Side-chain swaps in a nanobody against a Clostridium botulinum THUMP domain

The target is the THUMP domain of a probable tRNA sulfurtransferase from Clostridium botulinum: NESIKRLSNVFGVSEVAVVDVVEIDMDSIKKSSLEKLIEAEGKTFKVSTNRANKNFEGNSTDISRDIGAYILSNYNDEMNVDVKTPDILINVEIRNKNAYVWSNK

The starting binder is a nanobody (VHH): EVQLVESGGGLVQAGGSLRLFCAASGFTVSSYIMAWLRQAPGKRREWVALILINGDTIYAKSVKDRFTISRDNAKNTVSLQMNSLKPEDTAIYFCAKITLSEGLRASSWGQGTQVTVSS

The two are predicted to dock like this:
């Protein structure tokens, strides 16, 4: 896994984020997503997936759900995901050669 | 009452090895993400190794392939094997329990154990 620091605007977004570039497989994406969450400040999270690679199996909703379930399986406390007003938004972009994972916080 | 006690630190020459130990009480190590973090003088505390509930491990890029995190559920301990040590590995090393409800950074850690790597 490698982090790429972006200034201003890689995806049309006006903020700076550290983006992990990972292999296009669920294990790599899940681990990178958990790493971003551990590095962030906050108590709640949501996963948002954009599947630009239409050959990658699964729709964006199912992929987001699977990543969220993986994260939650590694926490043993009563507080859970807040999908309406999350502290941390984990973004996943799945493209043809790589996947990109970053947090807006 | 959660307690974490680190041990095994010391002075070692570059290229050498050390094994750190973390004894946990008040909780079961296999029920949480457990982490080793380190803090060098004048720097922020950074995580270096994670062991997940399912046993998967994740390493910071700077220590991957040199450090190995493991846990012994029978002894309720977590260990960090550190090989091929470099002067930049010099830091106080902390064992930590990670929970979501207290934030996503380490919520409990011990007093730490000093590792000093001489050139």
């Amino acid at each position: 896994n490698e982090s790429i620091k972006r200034l201003s605007n890689v995806f049309g977004v006006s903020e700076v984020a550290v983006v992990d570039v990972v292999e296009i497989d669920m294990d790599s994406i899940k681990k990178s997503s958990l790493e971003k969450l551990i590095e962030a400040e906050g108590k709640t999270f949501k996963v948002s997936t954009n599947r630009a690679n239409k050959n990658f199996e699964g729709n964006s909703t199912d992929i987001s759900r699977d990543i969220g379930a993986y994260i939650l399986s590694n926490y043993n406390d009563e507080m859970n995901v807040d999908v309406k007003t999350p502290d941390i938004l984990i973004n996943v972009e799945i493209r043809n050669k790589n996947a990109y994972v970053w947090s807006n916080k | 009452e959660v307690q974490l006690v680190e041990s095994g630190g010391g002075l070692v020459q570059a290229g050498g090895s050390l094994r750190l130990f973390c004894a946990a009480s008040g909780f079961t190590v296999s029920s949480y993400i457990m982490a080793w973090l380190r803090q060098a003088p004048g720097k922020r505390r950074e995580w270096v190794a994670l062991i997940l509930i399912n046993g998967d491990t994740i390493y910071a890029k700077s220590v991957k392939d040199r450090f190995t995190i493991s846990r012994d559920n029978a002894k309720n301990t977590v260990s960090l094997q550190m090989n091929s040590l470099k002067p930049e590995d010099t830091a106080i090393y902390f064992c930590a329990k990670i929970t979501l409800s207290e934030g996503l950074r380490a919520s409990s850690w011990g007093q730490g154990t000093q590792v000093t790597v001489s050139s």

The site spans two helical stretches of the target, Asp27 to Glu39 and Tyr70 to Asn74, and the loops that follow them. The binder's CDR2 loop lies across both helices, CDR1 sits near target Asn74 to Asn76, and CDR3 reaches target Ile38, Lys43 and Tyr75. Binder Trp47, in the framework, meets target Glu35 and Glu39. Numbering is sequential along each chain and follows no antibody scheme. All structures and binding effects here are inferred by computation rather than measured.

1. What happens when binder Asp56, in CDR2, takes the swap D56Y? The variant is predicted to bind far more weakly than the starting design. Asp56 sits near the like charge of target Asp27, but it also rests against target Lys31 and hydrogen-bonds to target Tyr70. Tyrosine removes the charge and adds a bulky ring. No reliable pose emerges, which suggests that the aspartate's contacts outweigh any repulsion.

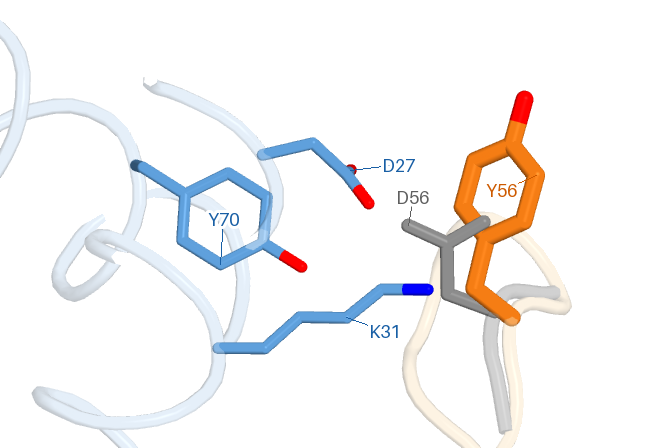
D56Y is overlaid on the earlier pose near target Asp27, Lys31 and Tyr70, with the old side chain gray, the new one orange and target residues blue. These views use one predicted model apiece and draw its polar contacts as dashes; a bond that most other predictions lack is treated as absent in the text.

2. How does D56L fare at the same position? It is computed to be strongly unfavorable, and the binder cannot be placed with confidence. Leucine is close to aspartate in size, so bulk alone is an unlikely explanation. Its side chain can neither hydrogen-bond to target Tyr70 nor complement the charge of target Lys31.

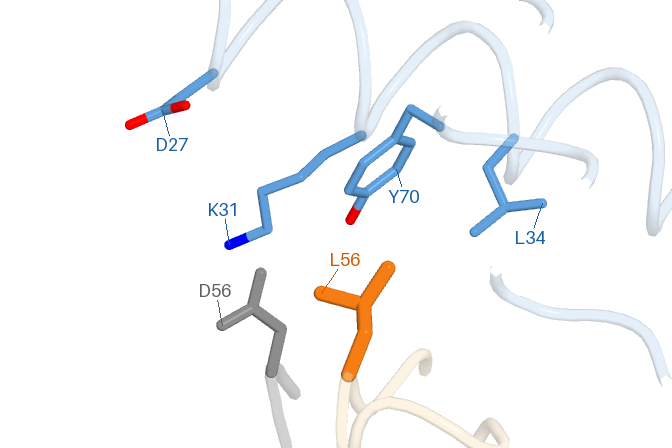
D56L is shown with target Asp27, Lys31, Leu34 and Tyr70.

3. What does D56M do? Predicted binding is again much weaker, with no dependable pose. Methionine is flexible enough to adapt to many pockets, yet it does no better here. Together, these swaps suggest that the spot between target Lys31 and Tyr70 suits a short, polar hydrogen-bond acceptor.

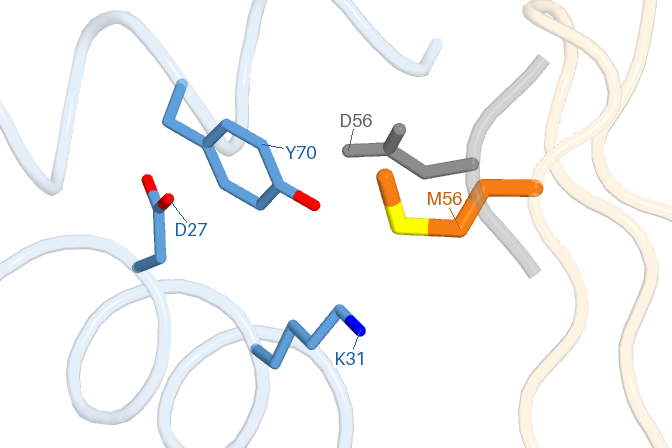
D56M is shown with target Asp27, Lys31 and Tyr70.

4. What follows from L100D in the binder's CDR3? This swap is computed to be highly unfavorable. Binder Leu100 lies against target Lys43 and Tyr75, and its backbone hydrogen-bonds to target Asp77. The variant has no trustworthy pose to inspect, but a carboxylate may be poorly tolerated beside the acidic target loop holding Asp77 and Glu78.

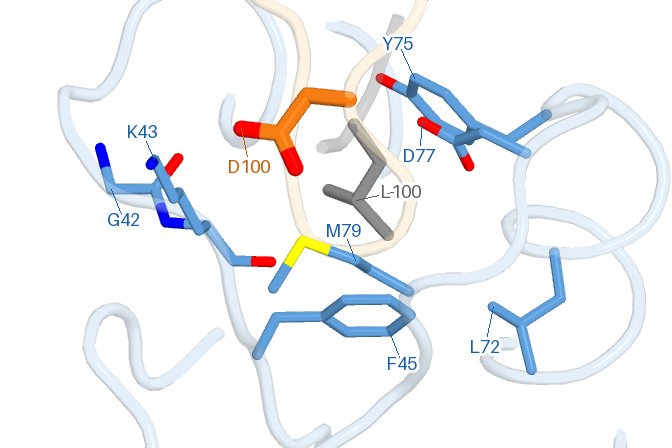
L100D is overlaid on the earlier pose near target Lys43, Tyr75, Asp77 and Met79.

5. How does CDR2 respond to I58E? The variant is predicted to bind far more weakly. Binder Ile58 rests on target Lys31, so a glutamate could in principle form a salt bridge, but no convincing complex results. Lysine also has a long hydrocarbon stem, and isoleucine's fit against it may matter more than charge pairing.

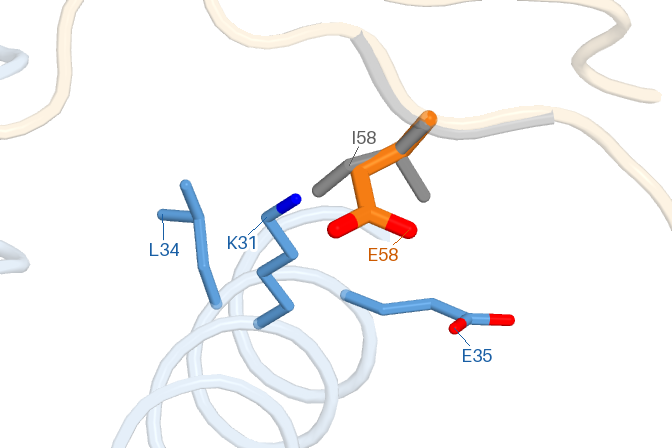
I58E is overlaid on the earlier pose near target Lys31, Leu34 and Glu35.

6. What comes of combining I58T and L100I? The pair is computed to be very unfavorable, leaving the pose unresolved. Threonine puts a smaller, more polar group where binder Ile58 meets target Lys31. Isoleucine moves the branch point of the binder side chain that meets target Lys43 and Tyr75. Either swap could be responsible.

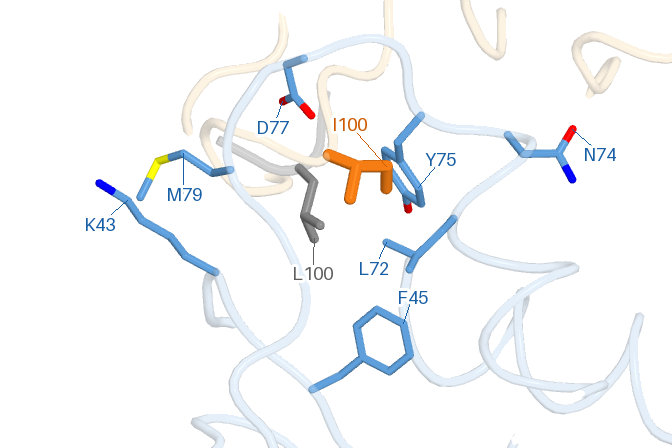
L100I is overlaid on the earlier pose near target Lys43, Tyr75, Asp77 and Met79.

7. What is the effect of I53K with T99S? The variant is predicted to bind more tightly, and it becomes the parent sequence, the running best on which further swaps are made. Binder Lys53 keeps the isoleucine's backbone hydrogen bond and packing with target Asn74, and also reaches target Tyr75. Binder Thr99 grazes target Tyr75 and Asp77, whereas Ser99 grazes only the latter. Elsewhere, binder Asn54 gains a backbone hydrogen bond to target Asn74, while binder Ile33 loses contact with target Leu34. A closer fit around the helix end may explain the gain, though neither swap is tested alone.

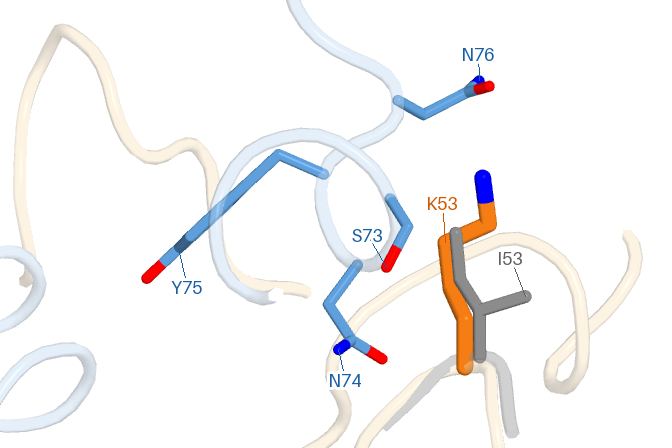
I53K is shown with target Ser73, Asn74, Tyr75 and Asn76.

8. How do L52N and S101I compare with this parent sequence? They are computed to be strongly unfavorable and give no reliable pose. Binder Leu52 nestles among target Leu34, Tyr70 and Asn74, a largely nonpolar patch that asparagine may suit poorly. Binder Ser101 touches target Lys43 and shares a backbone hydrogen bond with target Gly42, an arrangement that isoleucine could crowd. The two effects cannot be separated.

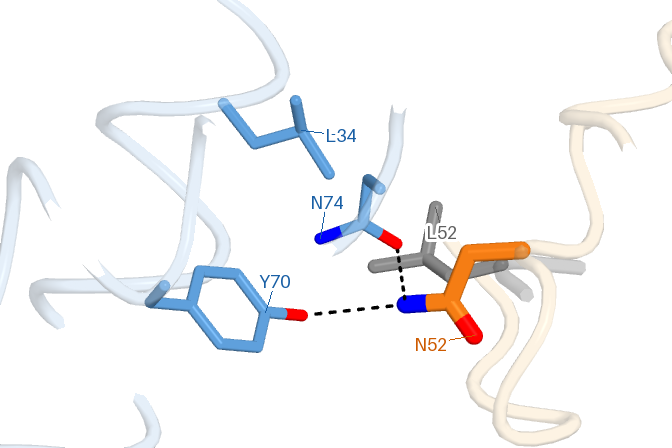
L52N is shown with target Leu34, Tyr70 and Asn74.

9. Where do S31L and E102I lead? Predicted binding is weaker, so both are dropped. Binder Ser31 only brushes target Asn76, while Leu31 hydrogen-bonds to it through the backbone. Binder Glu102 has no stable partner, while Ile102 leans on target Glu41. Binder Lys53 also gains a hydrogen bond to target Asn76. These added contacts do not explain the loss.

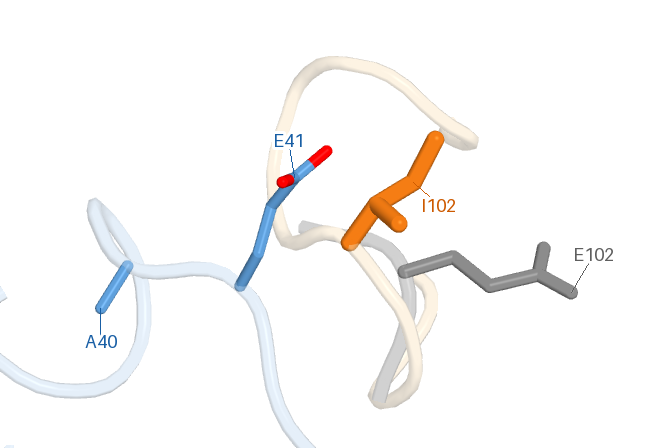
E102I is shown with target Ala40 and Glu41.

10. What happens with L100G? The swap is computed to be favorable and joins the parent sequence. Beforehand, binder Leu100 lies against target Met79, with a backbone hydrogen bond to target Asp77. Gly100 gives up the packing and bonds to target Glu78 instead. Glycine allows backbone shapes that other residues resist, so it may let CDR3 settle more comfortably against this loop.

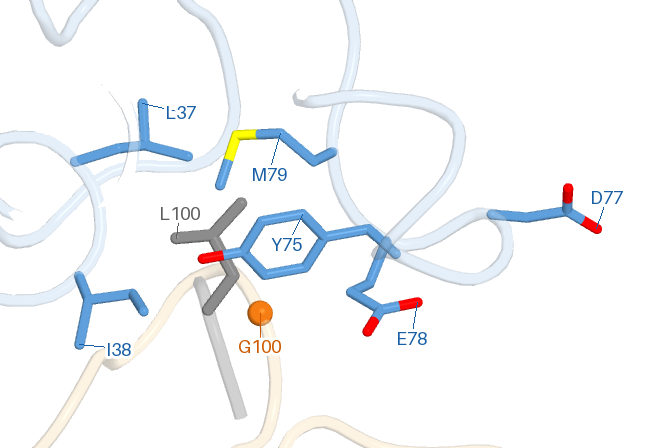
L100G is shown with target Tyr75, Asp77, Glu78 and Met79.

11. What do Y32L and G103N do together? Predicted binding is about the same, and the parent sequence stays. Binder Tyr32 has only a glancing contact with target Asn76, and Leu32 has no lasting one. Binder Gly103 skims target Ile38 and Ala40, while Asn103 hydrogen-bonds to that alanine's backbone. The effects may both be small, or they may cancel.

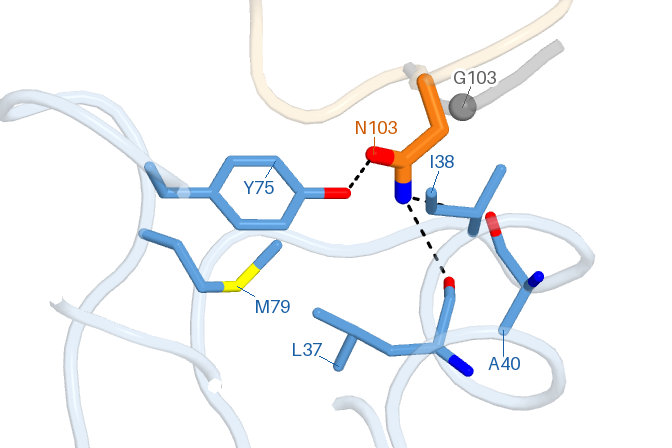
G103N is shown with target Leu37, Ile38, Ala40 and Tyr75.

12. How does N54E, in CDR2, turn out? The variant is predicted to bind more weakly. Binder Asn54 makes a backbone hydrogen bond to target Asn74, which Glu54 hardly reaches, and binder Asp56 loses its hydrogen bond to target Tyr70. A second acid so close to binder Asp56 may shift the loop away from the helix.

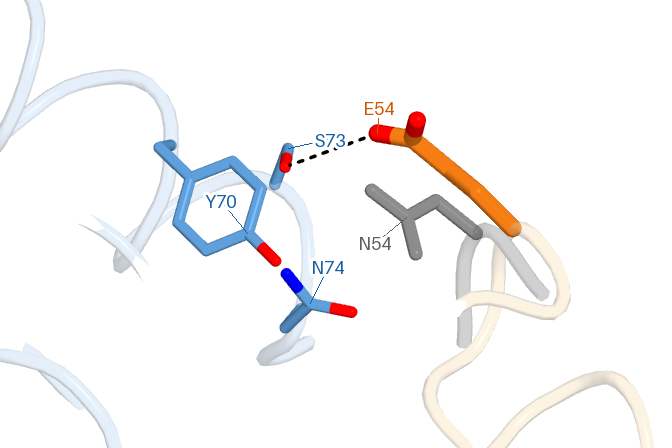
N54E is shown with target Tyr70, Ser73 and Asn74.

13. What results from D56I with I58L? The combination is computed to be highly unfavorable, with no credible pose. Binder Ile56 cannot make the aspartate's hydrogen bond to target Tyr70, and binder Leu58 reshapes a side chain that here touches target Lys31 and Glu35. Given the earlier single swaps, losing binder Asp56 could suffice, so I58L itself cannot be judged.

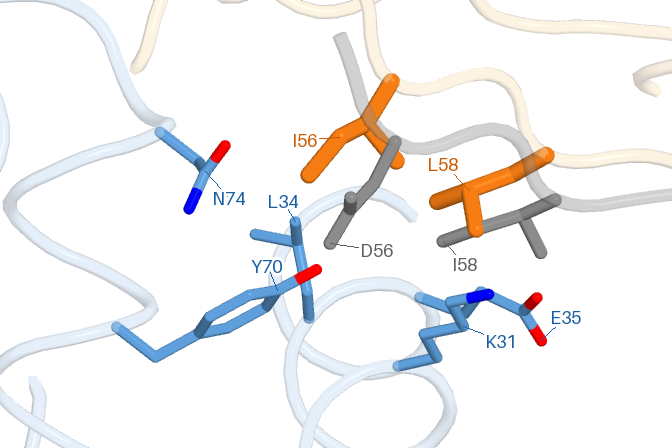
D56I and I58L are shown with target Lys31, Leu34, Glu35 and Tyr70.

14. How does CDR3 respond to E102L and L104G? The variant is predicted to bind more tightly, and both swaps enter the parent sequence. Beforehand, binder Leu104 packs against target Ile38 and pairs with it backbone to backbone, while binder Glu102 just grazes target Glu41. Afterward, binder Leu102 takes over the packing and the backbone bond, and binder Gly104 has no steady partner. Binder Gly100 gains a backbone hydrogen bond to target Tyr75, and binder Ser101 leaves target Lys43 and bonds to the backbone of target Ala40. The loop appears to find a better seat, even though binder Arg105 loses a salt bridge to target Glu41. The credit belongs to the pair.

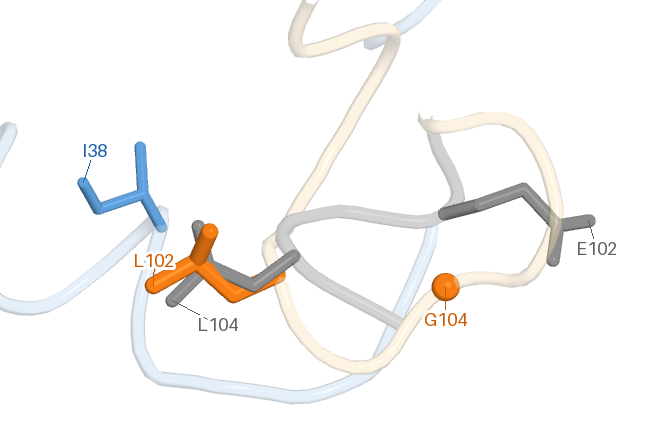
E102L and L104G are shown beside target Ile38, with the old binder overlaid on the new pose.

15. What is the outcome of L52Y with G100L? Predicted binding is far weaker, and the binder's placement becomes uncertain. Tyrosine may be too large for the space that binder Leu52 fills among target Leu34, Tyr70 and Asn74. G100L reverses an earlier gain and could disturb the glycine's backbone bond to target Tyr75. Both may contribute.

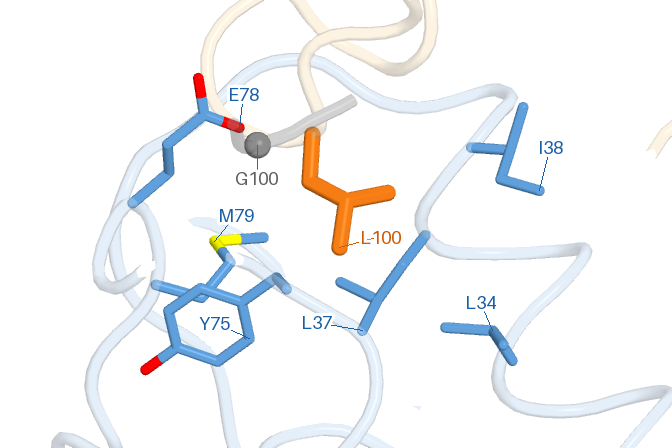
G100L is shown with target Leu37, Ile38, Tyr75 and Met79.

16. How do I58T and I98L fare? They are computed to be strongly unfavorable. Binder Thr58 keeps the contact with target Lys31 and adds packing and a hydrogen bond with target Glu35. Binder Ile98 brushes target Glu78, whereas Leu98 rests on target Ile38, and binder Trp47, Ser99 and Ser101 also gain contacts. However, binder Leu52 separates from target Tyr70 and Asn74, and binder Lys53 loses its backbone bond to that asparagine. The losses at this helix seem to outweigh all the gains.

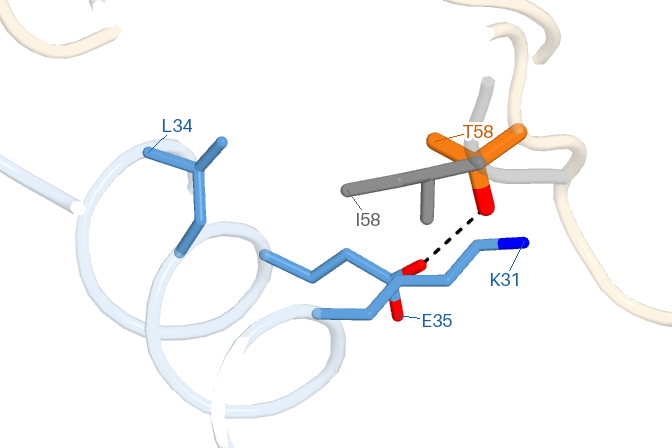
I58T is shown with target Lys31, Leu34 and Glu35.

17. What does I58R do on its own? The variant is predicted to bind much more weakly. Binder Arg58 touches target Glu35 as well as Lys31, binder Trp47 gains packing against target Glu39, and binder Ser101 bonds to the backbone of target Gly42. Yet binder Leu52 and Lys53 lose the same contacts as in the previous variant. A change at position 58 alone thus appears able to draw CDR2 away from target Tyr70 and Asn74.

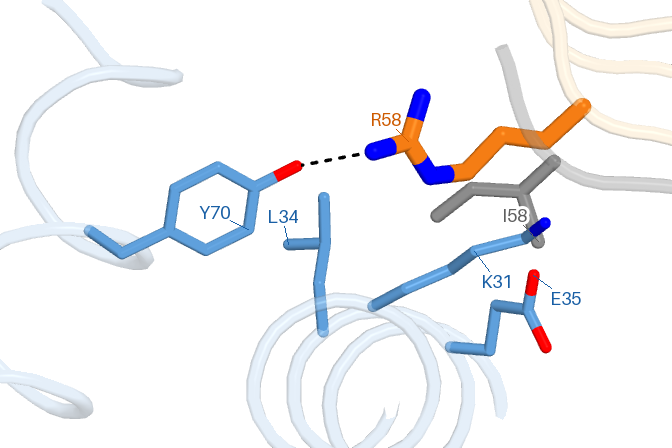
I58R is shown with target Lys31, Leu34, Glu35 and Tyr70.

18. What follows from S99R with L102V? The pair is computed to be roughly neutral and is not kept. Binder Arg99 forms a salt bridge with target Glu78, which the serine only skims, and binder Val102 preserves the leucine's packing and backbone bond with target Ile38. Binder Lys53 gains a hydrogen bond to the backbone of target Tyr75, and binder Ile98 meets target Ile38, but binder Ser101 loses its bond to target Ala40. These changes may offset one another.

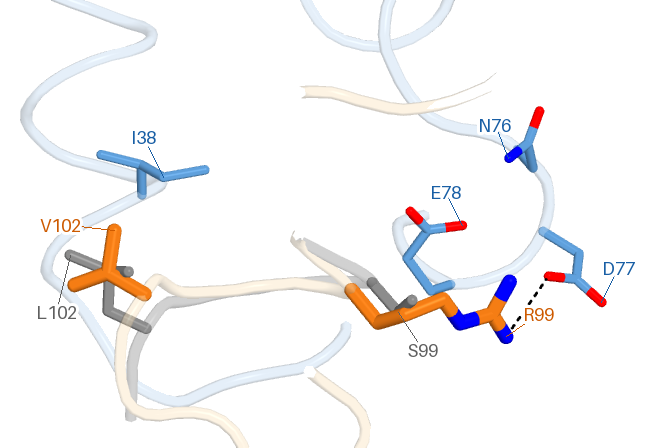
S99R and L102V are shown with target Ile38, Asn76, Asp77 and Glu78.

The best design overall is variant 14, which carries I53K, T99S, L100G, E102L and L104G. It is predicted to bind far more tightly than the starting design, with a confidently modelled interface.

Its sequence is: EVQLVESGGGLVQAGGSLRLFCAASGFTVSSYIMAWLRQAPGKRREWVALILKNGDTIYAKSVKDRFTISRDNAKNTVSLQMNSLKPEDTAIYFCAKISGSLGGRASSWGQGTQVTVSS

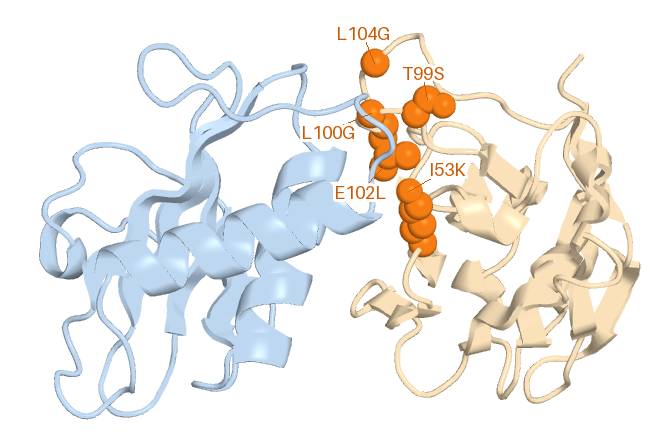
The whole final complex is shown with the target pale blue, the binder pale orange and the side chains that differ from the start as orange spheres.

Against this target, the predictions favor a CDR2 held close to target Tyr70 and Asn74. That calls for a medium-sized nonpolar side chain at binder position 52, as leucine provides, and backbone hydrogen bonds from binder Lys53 and Asn54. Beside target Lys31, they favor the short, polar binder Asp56, despite the like charge nearby, and the branched, nonpolar binder Ile58. Binder Ile33 against target Asn74 and Tyr75, and binder Trp47 against target Glu35 and Glu39, also support the interface, though neither is varied.

In CDR3, the predictions favor glycine at binder position 100, a small polar Ser101 bonding to the backbone of target Ala40, and an aliphatic side chain at binder position 102 against target Ile38, paired with binder Gly104. On the binder, they disfavor aromatic or aliphatic replacements at 56, either charge at 58, and an acid at 54 or 100. They also disfavor contacts gained elsewhere at the cost of the hold on target Tyr70 and Asn74.